# Mutating a nanobody against a Bacillaceae SLAP domain-containing protein

Target, a SLAP domain-containing protein: MQNLTFESAWSKTISNKDRKQIERAFSDAVFDTVNSIYLSPLWQAINHKNHLLITVLIHNTTQQDLSFHNTKMRYIEGNQIVAEHSFTIPSLVIEPQTSMPWTFIFPVDSMRIRAALKNGKLEIVDSE

Starting nanobody, numbered sequentially: QVQLVETGGGLVQAGGSLRLSCAASGNLSDFFSLGWYRQAPGKQRELVAAIIQGDFIDYADSVQGRFTISRDNAKNAVYLQMNSLTPEDTAVYFCNAGRRLSGRGLFEPDYWGQGTQVTVSS

Computed backbone of the complex, before any changes:
């Protein structure tokens, strides 16, 4: 059974509106294959320093902990790669059968084009 | 409800160093963002450095390479190491902790310290 969990700062600071949106995204999630990692889009924004902030619900449907070490991720709008960056996040470990929201912050120099912030998707790029 | 107290400010000659510390009454690991801002006389308060989600570190261009933000969860403290100081770094420095995550991926500072004066003489 998949569980929804919030990291401590998320749990303590998230608004009721945003929590409801995340809970809805969790309940609506459908996985066509088990034992894989899925990313459900939630929000995207540009902050005052022009960083691209991509918030997703991370679904670990596998039997192992999910961690991010030199993990290449790509933010795509339509057919265009907007940003690509390798993330190492030692504090983020997602247990088996666990979904957790997270904001991936792309530095300005990882941007290939200006983001439209419409219909974007975040992907993990397999290193195979 | 959370109190932040800055220490470590003072008078220093140009080229010198200072280390600022920020102690908190609440658990700093519960905050979405931790940071340092500064305000010079007659100027607006500006970001100096921030740690976002514990891992992402953002520096103002003017301090990149000279200043280092860090935190120690065991001591519940945030630090700002300031090296190669110039008179343009003279300001009141404020510790900040943000407890909100915007649905648009923005954060808002919620708590501010009282500030500590840093004065860099030429």
């Amino acid at each position: 059974m998949q569980n929804l969990t919030f990291e401590s700062a998320w749990s303590k600071t998230i608004s009721n509106k945003d929590r409801k949106q995340i809970e809805r995204a969790f309940s609506d999630a459908v996985f066509d294959t088990v034992n894989s990692i899925y990313l459900s889009p939630l929000w995207q924004a540009i902050n005052h320093k022009n960083h691209l902030l991509i918030t997703v619900l991370i679904h670990n449907t596998t039997q192992q902990d999910l961690s991010f070490h030199n993990t290449k991720m790509r933010y795509i709008e339509g057919n265009q790669i907007v940003a690509e960056h390798s993330f190492t996040i030692p504090s983020l470990v997602i247990e088996p059968q666990t979904s957790m929201p997270w904001t991936f912050i792309f530095p300005v120099d990882s941007m290939r084009i200006r983001a439209a912030l419409k219909n974007g998707k975040l992907e993990i790029v397999d290193s195979e | 409800q959370v109190q932040l107290v800055e220490t470590g400010g003072g008078l220093v000659q140009a080229g010198g160093s200072l280390r600022l510390s920020c102690a908190a009454s609440g658990n700093l690991s519960d905050f979405f963002s931790l940071g340092w801002y500064r305000q010079a006389p007659g100027k607006q308060r500006e970001l100096v450095a921030a740690i976002i989600q514990g891992d992402f570190i953002d520096y103002a261009d003017s301090v990149q390479g000279r200043f280092t933000i860090s935190r120690d969860n065991a001591k519940n403290a945030v630090y700002l190491q300031m090296n190669s100081l110039t008179p343009e770094d003279t300001a009141v420095y404020f510790c900040n902790a943000g407890r909100r995550l915007s649905g648009r991926g923005l954060f808002e500072p919620d708590y501010w310290g009282q500030g500590t004066q840093v004065t860099v003489s030429s």

All structures and changes in binding described here come from computation, not experiment.

## Gln53→Met and Asp55→Val

Problem: The starting nanobody is the first template. Its CDR2 residue Gln53 hydrogen-bonds to target Trp10 and the Thr103 backbone and packs against Trp102, while Asp55 touches target Ile89 and hydrogen-bonds to Ser91. Can hydrophobic residues replace them?

Solution: Predicted affinity falls, and the mutant cannot be placed reliably. Neither new side chain can reproduce those hydrogen bonds, a likely cost.

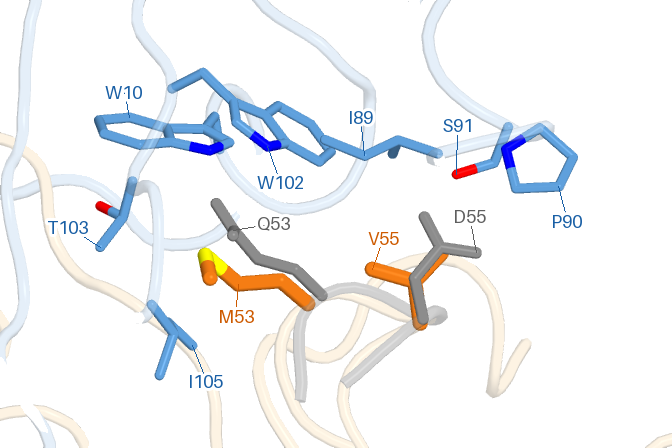
Gln53→Met and Asp55→Val overlaid on the template pose near target Trp10, Ile89 and Ser91, with old side chains gray, new ones orange and target residues blue. Here and below, any dashes link polar atoms that lie close in one sampled model; a bond that most other predictions lack is treated as absent in the text.

## Gln53→Thr and Leu101→Asn

Problem: Gln53 links target Trp10 and Thr103, whereas Leu101 in CDR3 has no consistent partner. What do small polar replacements do?

Solution: The modelled interaction gets weaker, with no dependable pose. Threonine may be too short to span glutamine's partners.

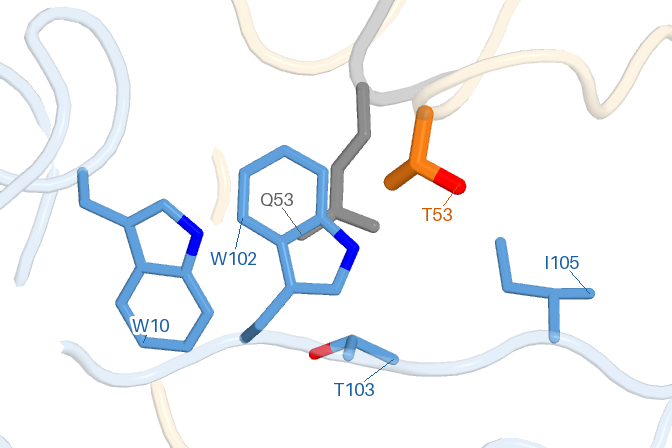
Gln53→Thr overlaid on the template pose near target Trp10, Trp102 and Thr103.

## Phe56→His and Leu101→Ser

Problem: Phe56 in CDR2 rests against target His51 and Ile105, and Leu101 has no regular contact. How does a more polar pair fare?

Solution: This mutant is inferior by the score, and its placement is uncertain. Histidine may cover target Ile105 less well than phenylalanine.

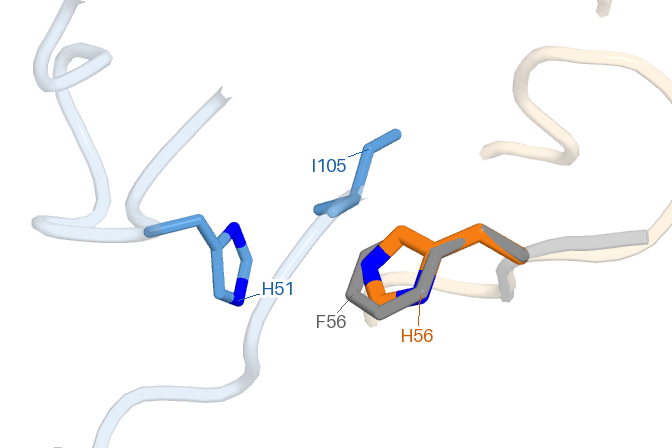
Phe56→His overlaid on the template pose beside target His51 and Ile105.

## Phe56→Val and Leu101→Phe

Problem: What if the ring against target His51 and Ile105 gives way to valine, while the unengaged Leu101 becomes aromatic?

Solution: Predicted affinity decreases, and no clear pose emerges. Valine probably fills less of the ring's space, though either mutation could be responsible.

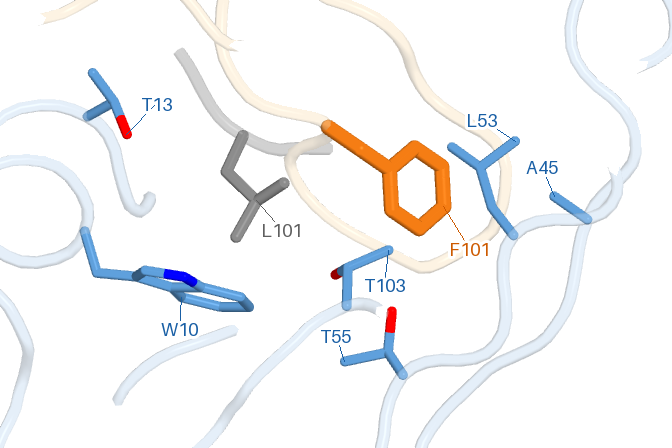
Leu101→Phe near target Trp10, Thr13 and Leu53.

## Asp30→Ala and Ile52→Leu

Problem: Asp30 in CDR1 hydrogen-bonds to target Ser8 and forms a salt bridge with Lys12. Ile52 in CDR2 touches target Ile105. What follows from removing the charge and moving the branch?

Solution: The modelled interaction weakens, leaving the pose in doubt. Alanine cannot pair with lysine, which may explain part of the loss.

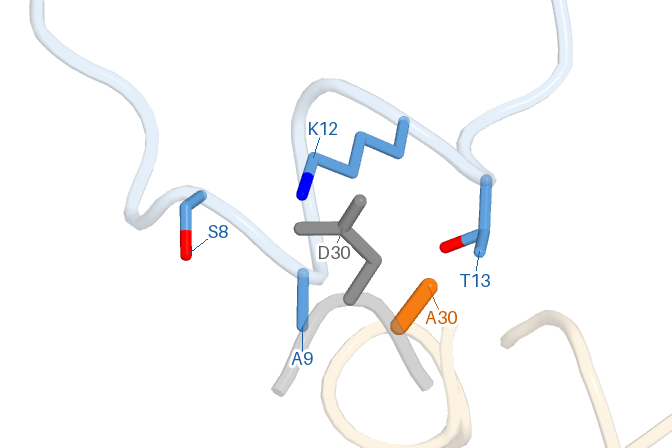
Asp30→Ala near target Ser8 and Lys12.

## Asp30→Gln and Phe56→Val

Problem: Can a neutral amide serve target Ser8 and Lys12 in place of Asp30, with valine replacing the ring against target His51 and Ile105?

Solution: Predicted affinity falls, without a trustworthy pose. Losing both a charge and a broad packing surface is a plausible cause.

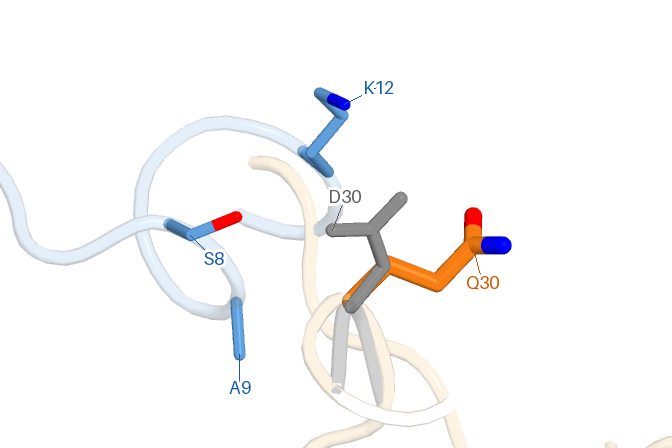
Asp30→Gln overlaid on the template pose near target Ser8 and Lys12.

## Arg99→Ile and Gly103→Arg

Problem: In CDR3, Arg99 lies against target Thr13, and the Gly103 backbone hydrogen-bonds to target Asp18. What happens when the loop's arginine is relocated?

Solution: Predicted affinity rises, and this mutant becomes the template. Arg103 forms a salt bridge with target Asp18, hydrogen-bonds to Gln21 and packs against Trp43, while Ile99 only grazes Thr13. The pose shifts, bringing binder Phe32 against target Ala9 and binder Leu101 against target Ile14. A long, positive side chain seems suited to this acidic and aromatic patch, although the two mutations are not tested separately.

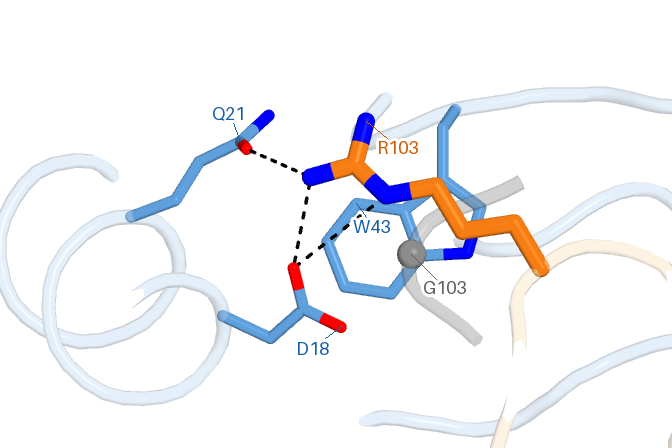
Gly103→Arg with target Asp18, Gln21 and Trp43.

## Gln53→Met and Arg103→Asn

Problem: Gln53 bonds to target Trp10 and Thr103, and Arg103 engages target Asp18, Gln21 and Trp43. Can methionine and asparagine take over?

Solution: Predicted affinity falls sharply, and the pose becomes unreliable. Methionine lacks the amide and asparagine lacks the charge and reach, so both sites probably suffer.

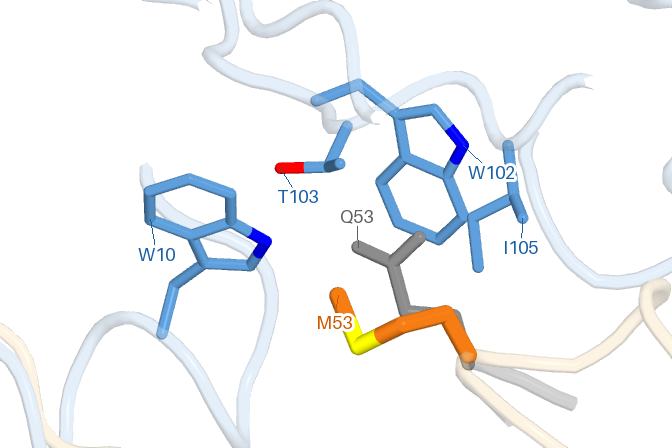
Gln53→Met overlaid on the template pose near target Trp10, Trp102 and Thr103.

## Phe56→Tyr and Leu101→Asp

Problem: Phe56 covers target His51 and Ile105, and Leu101 now sits against target Trp10 and Ile14. How are an added hydroxyl and a negative charge received?

Solution: The mutant is far inferior by the score and has no convincing placement. A carboxylate among nonpolar side chains is likely costly, and tyrosine may contribute too.

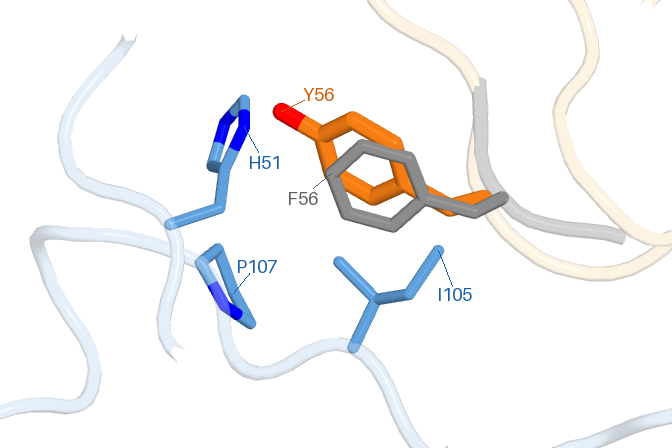
Phe56→Tyr overlaid on the template pose beside target His51 and Ile105.

## Phe56→Met and Leu101→Met

Problem: Can methionine replace both Phe56, against target His51 and Ile105, and Leu101, against target Trp10 and Ile14?

Solution: The modelled interaction gets much weaker, with no settled pose. Both positions stay hydrophobic, which suggests that shape matters at one or both.

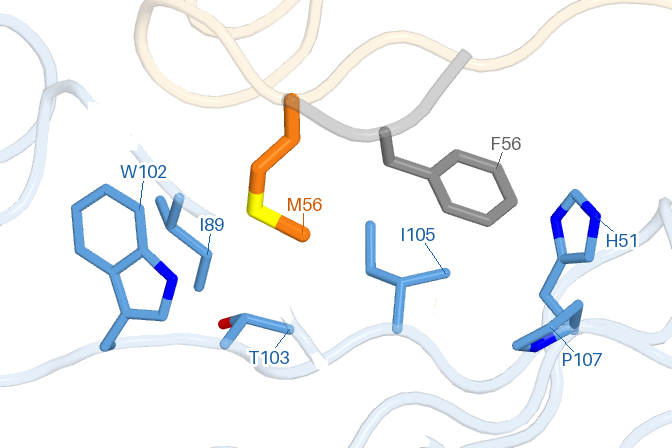
Phe56→Met near target His51 and Ile105.

## Phe56→His and Leu106→Ile

Problem: Phe56 contacts target His51 and Ile105, while Leu106 in CDR3 contacts target Thr103. What do a polar ring and a leucine isomer change?

Solution: Predicted affinity decreases. His56 keeps target Ile105 but loses His51, and Ile106 has no lasting contact. Binder Ser29 gains a backbone hydrogen bond with target Ala9, and binder Gln53 packs against target Thr103, but these gains apparently do not offset the lost packing.

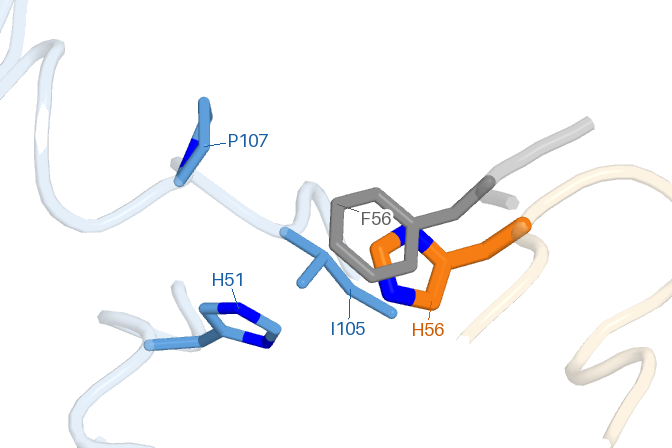
Phe56→His beside target His51 and Ile105.

## Gly105→Met and Leu106→Ser

Problem: Gly105 in CDR3 has no stable contact, and its neighbor Leu106 touches target Thr103. What if the bulk moves back one position?

Solution: Predicted affinity increases greatly, making this the new template. Met105 packs against target Leu53, Thr103 and Ile105, while Ser106 has no steady partner. The Ser29 and Gln53 contacts of the previous mutant reappear, and the binder's Tyr59 backbone bonds to target Lys49. Binder Phe32 leaves target Ala9 and Trp10. Methionine plausibly fills a hydrophobic patch that glycine leaves uncovered, though serine may also help.

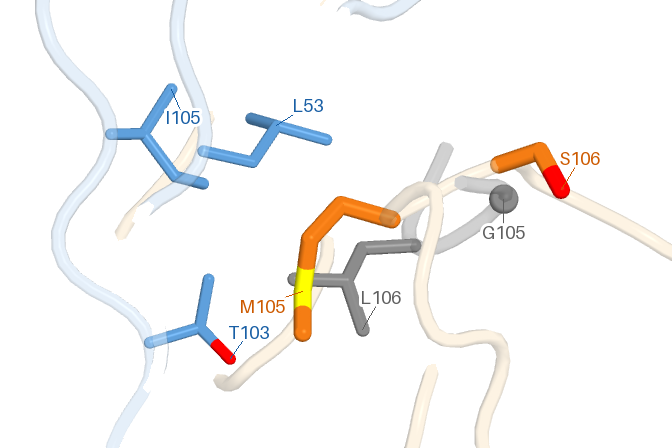
Gly105→Met and Leu106→Ser near target Leu53, Thr103 and Ile105.

## Phe56→Ile and Ile99→Phe

Problem: Phe56 packs against target His51 and Ile105, and Ile99 just brushes target Lys12 and Thr13. Can they trade side chains?

Solution: The modelled interaction becomes far weaker, and the pose is unresolved. Isoleucine may be a poor substitute for a flat ring, or Phe99 may crowd the target helix.

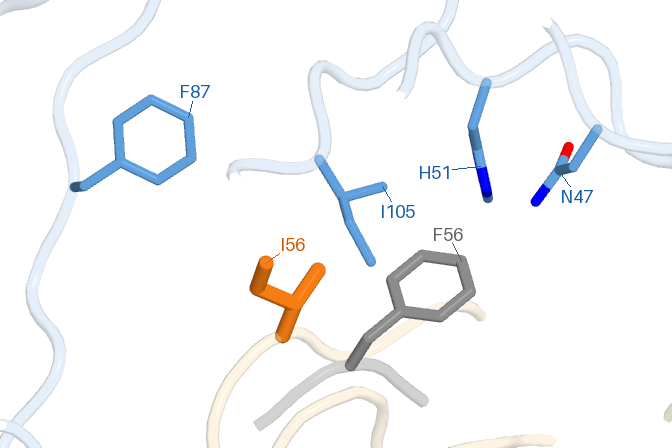
Phe56→Ile near target Asn47, His51 and Ile105.

## Asp30→Gly and Phe56→Tyr

Problem: Asp30 pairs with target Ser8 and Lys12, and Phe56 meets target His51 and Ile105. What results from dropping one side chain and adding a hydroxyl to the other?

Solution: The mutant is inferior by the score. Tyr56 hydrogen-bonds to target Asn47 and His51 and still touches Ile105, and the binder's Ser29 backbone bonds to target Ser8. Gly30, however, only skims target Ser8, Lys12 and Thr13. The lost salt bridge may outweigh the new bonds.

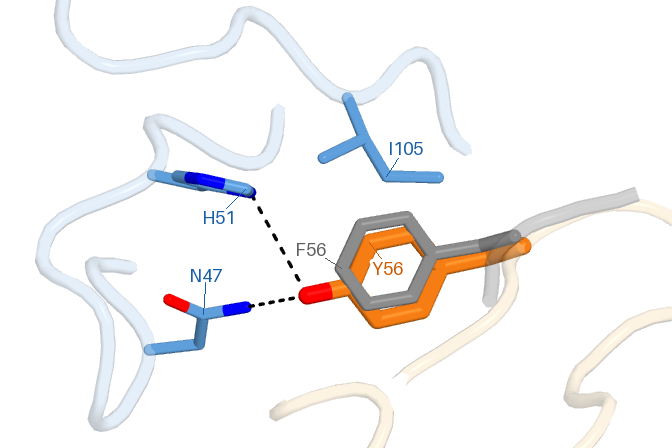
Phe56→Tyr with target Asn47, His51 and Ile105.

## Ile57→Lys and Phe107→Ile

Problem: Neither Ile57 in CDR2 nor Phe107 in CDR3 touches the target consistently. Does changing them matter?

Solution: Predicted affinity rises, and the mutant is carried forward as the template. Neither new residue gains a steady partner, while binder Leu101 loses target Ile14 and binder Met105 loses target Ile105. The contacts do not explain this improvement.

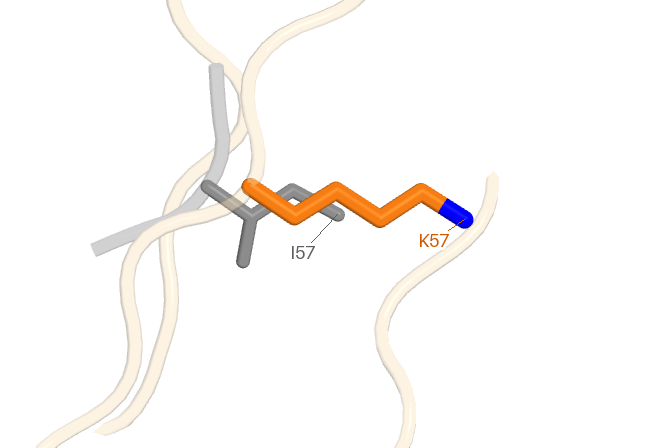
Ile57→Lys, with no target residue close enough to draw.

## Tyr59→Glu and Arg103→Gly

Problem: Tyr59 in CDR2 bonds through its backbone to target Lys49, and Arg103 meets target Asp18, Gln21 and Trp43. What happens with an acid near the lysine and glycine restored at 103?

Solution: Predicted affinity decreases steeply, with no credible pose. Glycine gives up all of arginine's side-chain contacts, a likely cause, while glutamate's own effect is unknown.

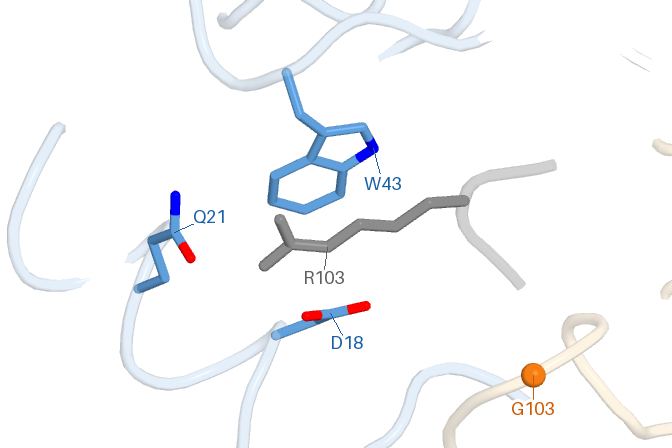
Arg103→Gly overlaid on the template pose near target Asp18, Gln21 and Trp43.

## Gln53→Asn and Arg103→Gly

Problem: Gln53 nestles among target Trp10, Trp102 and Thr103, and Arg103 pairs with target Asp18. How does a shorter amide fare alongside glycine?

Solution: This mutant is much inferior by the score and cannot be positioned with confidence. The salt bridge is no longer possible, and asparagine may fall short of glutamine's hydrogen-bond partners.

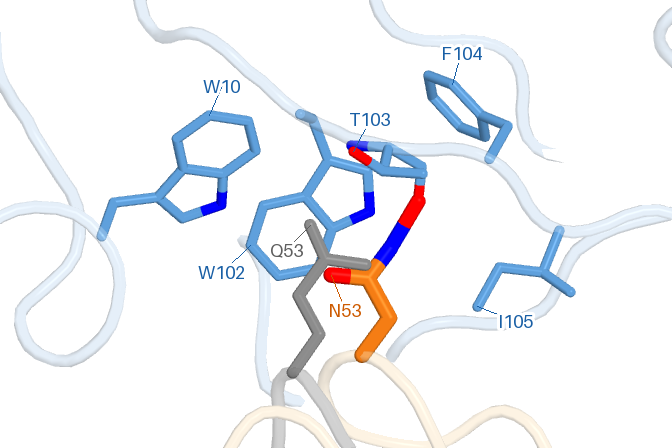
Gln53→Asn near target Trp10, Trp102 and Thr103.

## What this target wants from a binder

The best design carries Ile57→Lys, Arg99→Ile, Gly103→Arg, Gly105→Met, Leu106→Ser and Phe107→Ile. It is far superior to the start by the score, and its interface is modelled with confidence.

Final sequence: QVQLVETGGGLVQAGGSLRLSCAASGNLSDFFSLGWYRQAPGKQRELVAAIIQGDFKDYADSVQGRFTISRDNAKNAVYLQMNSLTPEDTAVYFCNAGIRLSRRMSIEPDYWGQGTQVTVSS

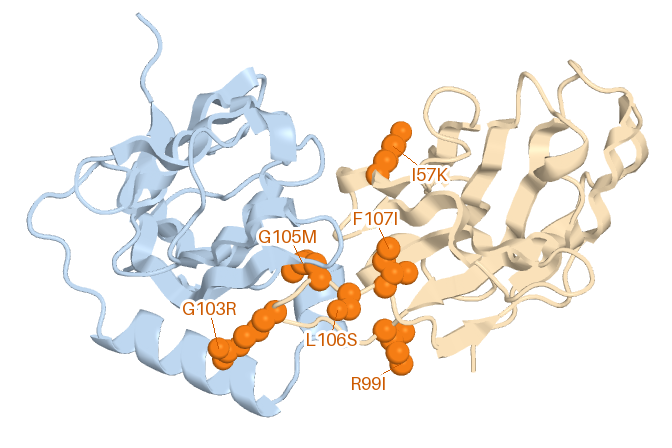
The final complex, with the target pale blue, the binder pale orange and side chains that differ from the start as orange spheres.

Because the mutations come in pairs, preferences at single positions are inferences. In CDR3, the predictions favor a long, positive side chain at 103 for target Asp18, Gln21 and Trp43, methionine at 105 against target Leu53 and Thr103, and leucine at 101 against target Trp10 and Thr13.

In CDR2, they favor glutamine at 53, bonding to target Trp10 and the Thr103 backbone, and phenylalanine at 56 against target His51 and Ile105. Acidic residues meet the target's lysines, with binder Asp30 at Lys12 and binder Asp58 at Lys49, although position 58 is never varied.

The predictions argue against removing the charge at 30 or 103, shortening Gln53 or making it nonpolar, and placing an acid at 101. They also discourage replacing Phe56, since every mutant that does so is inferior by the score, even when the new ring adds hydrogen bonds.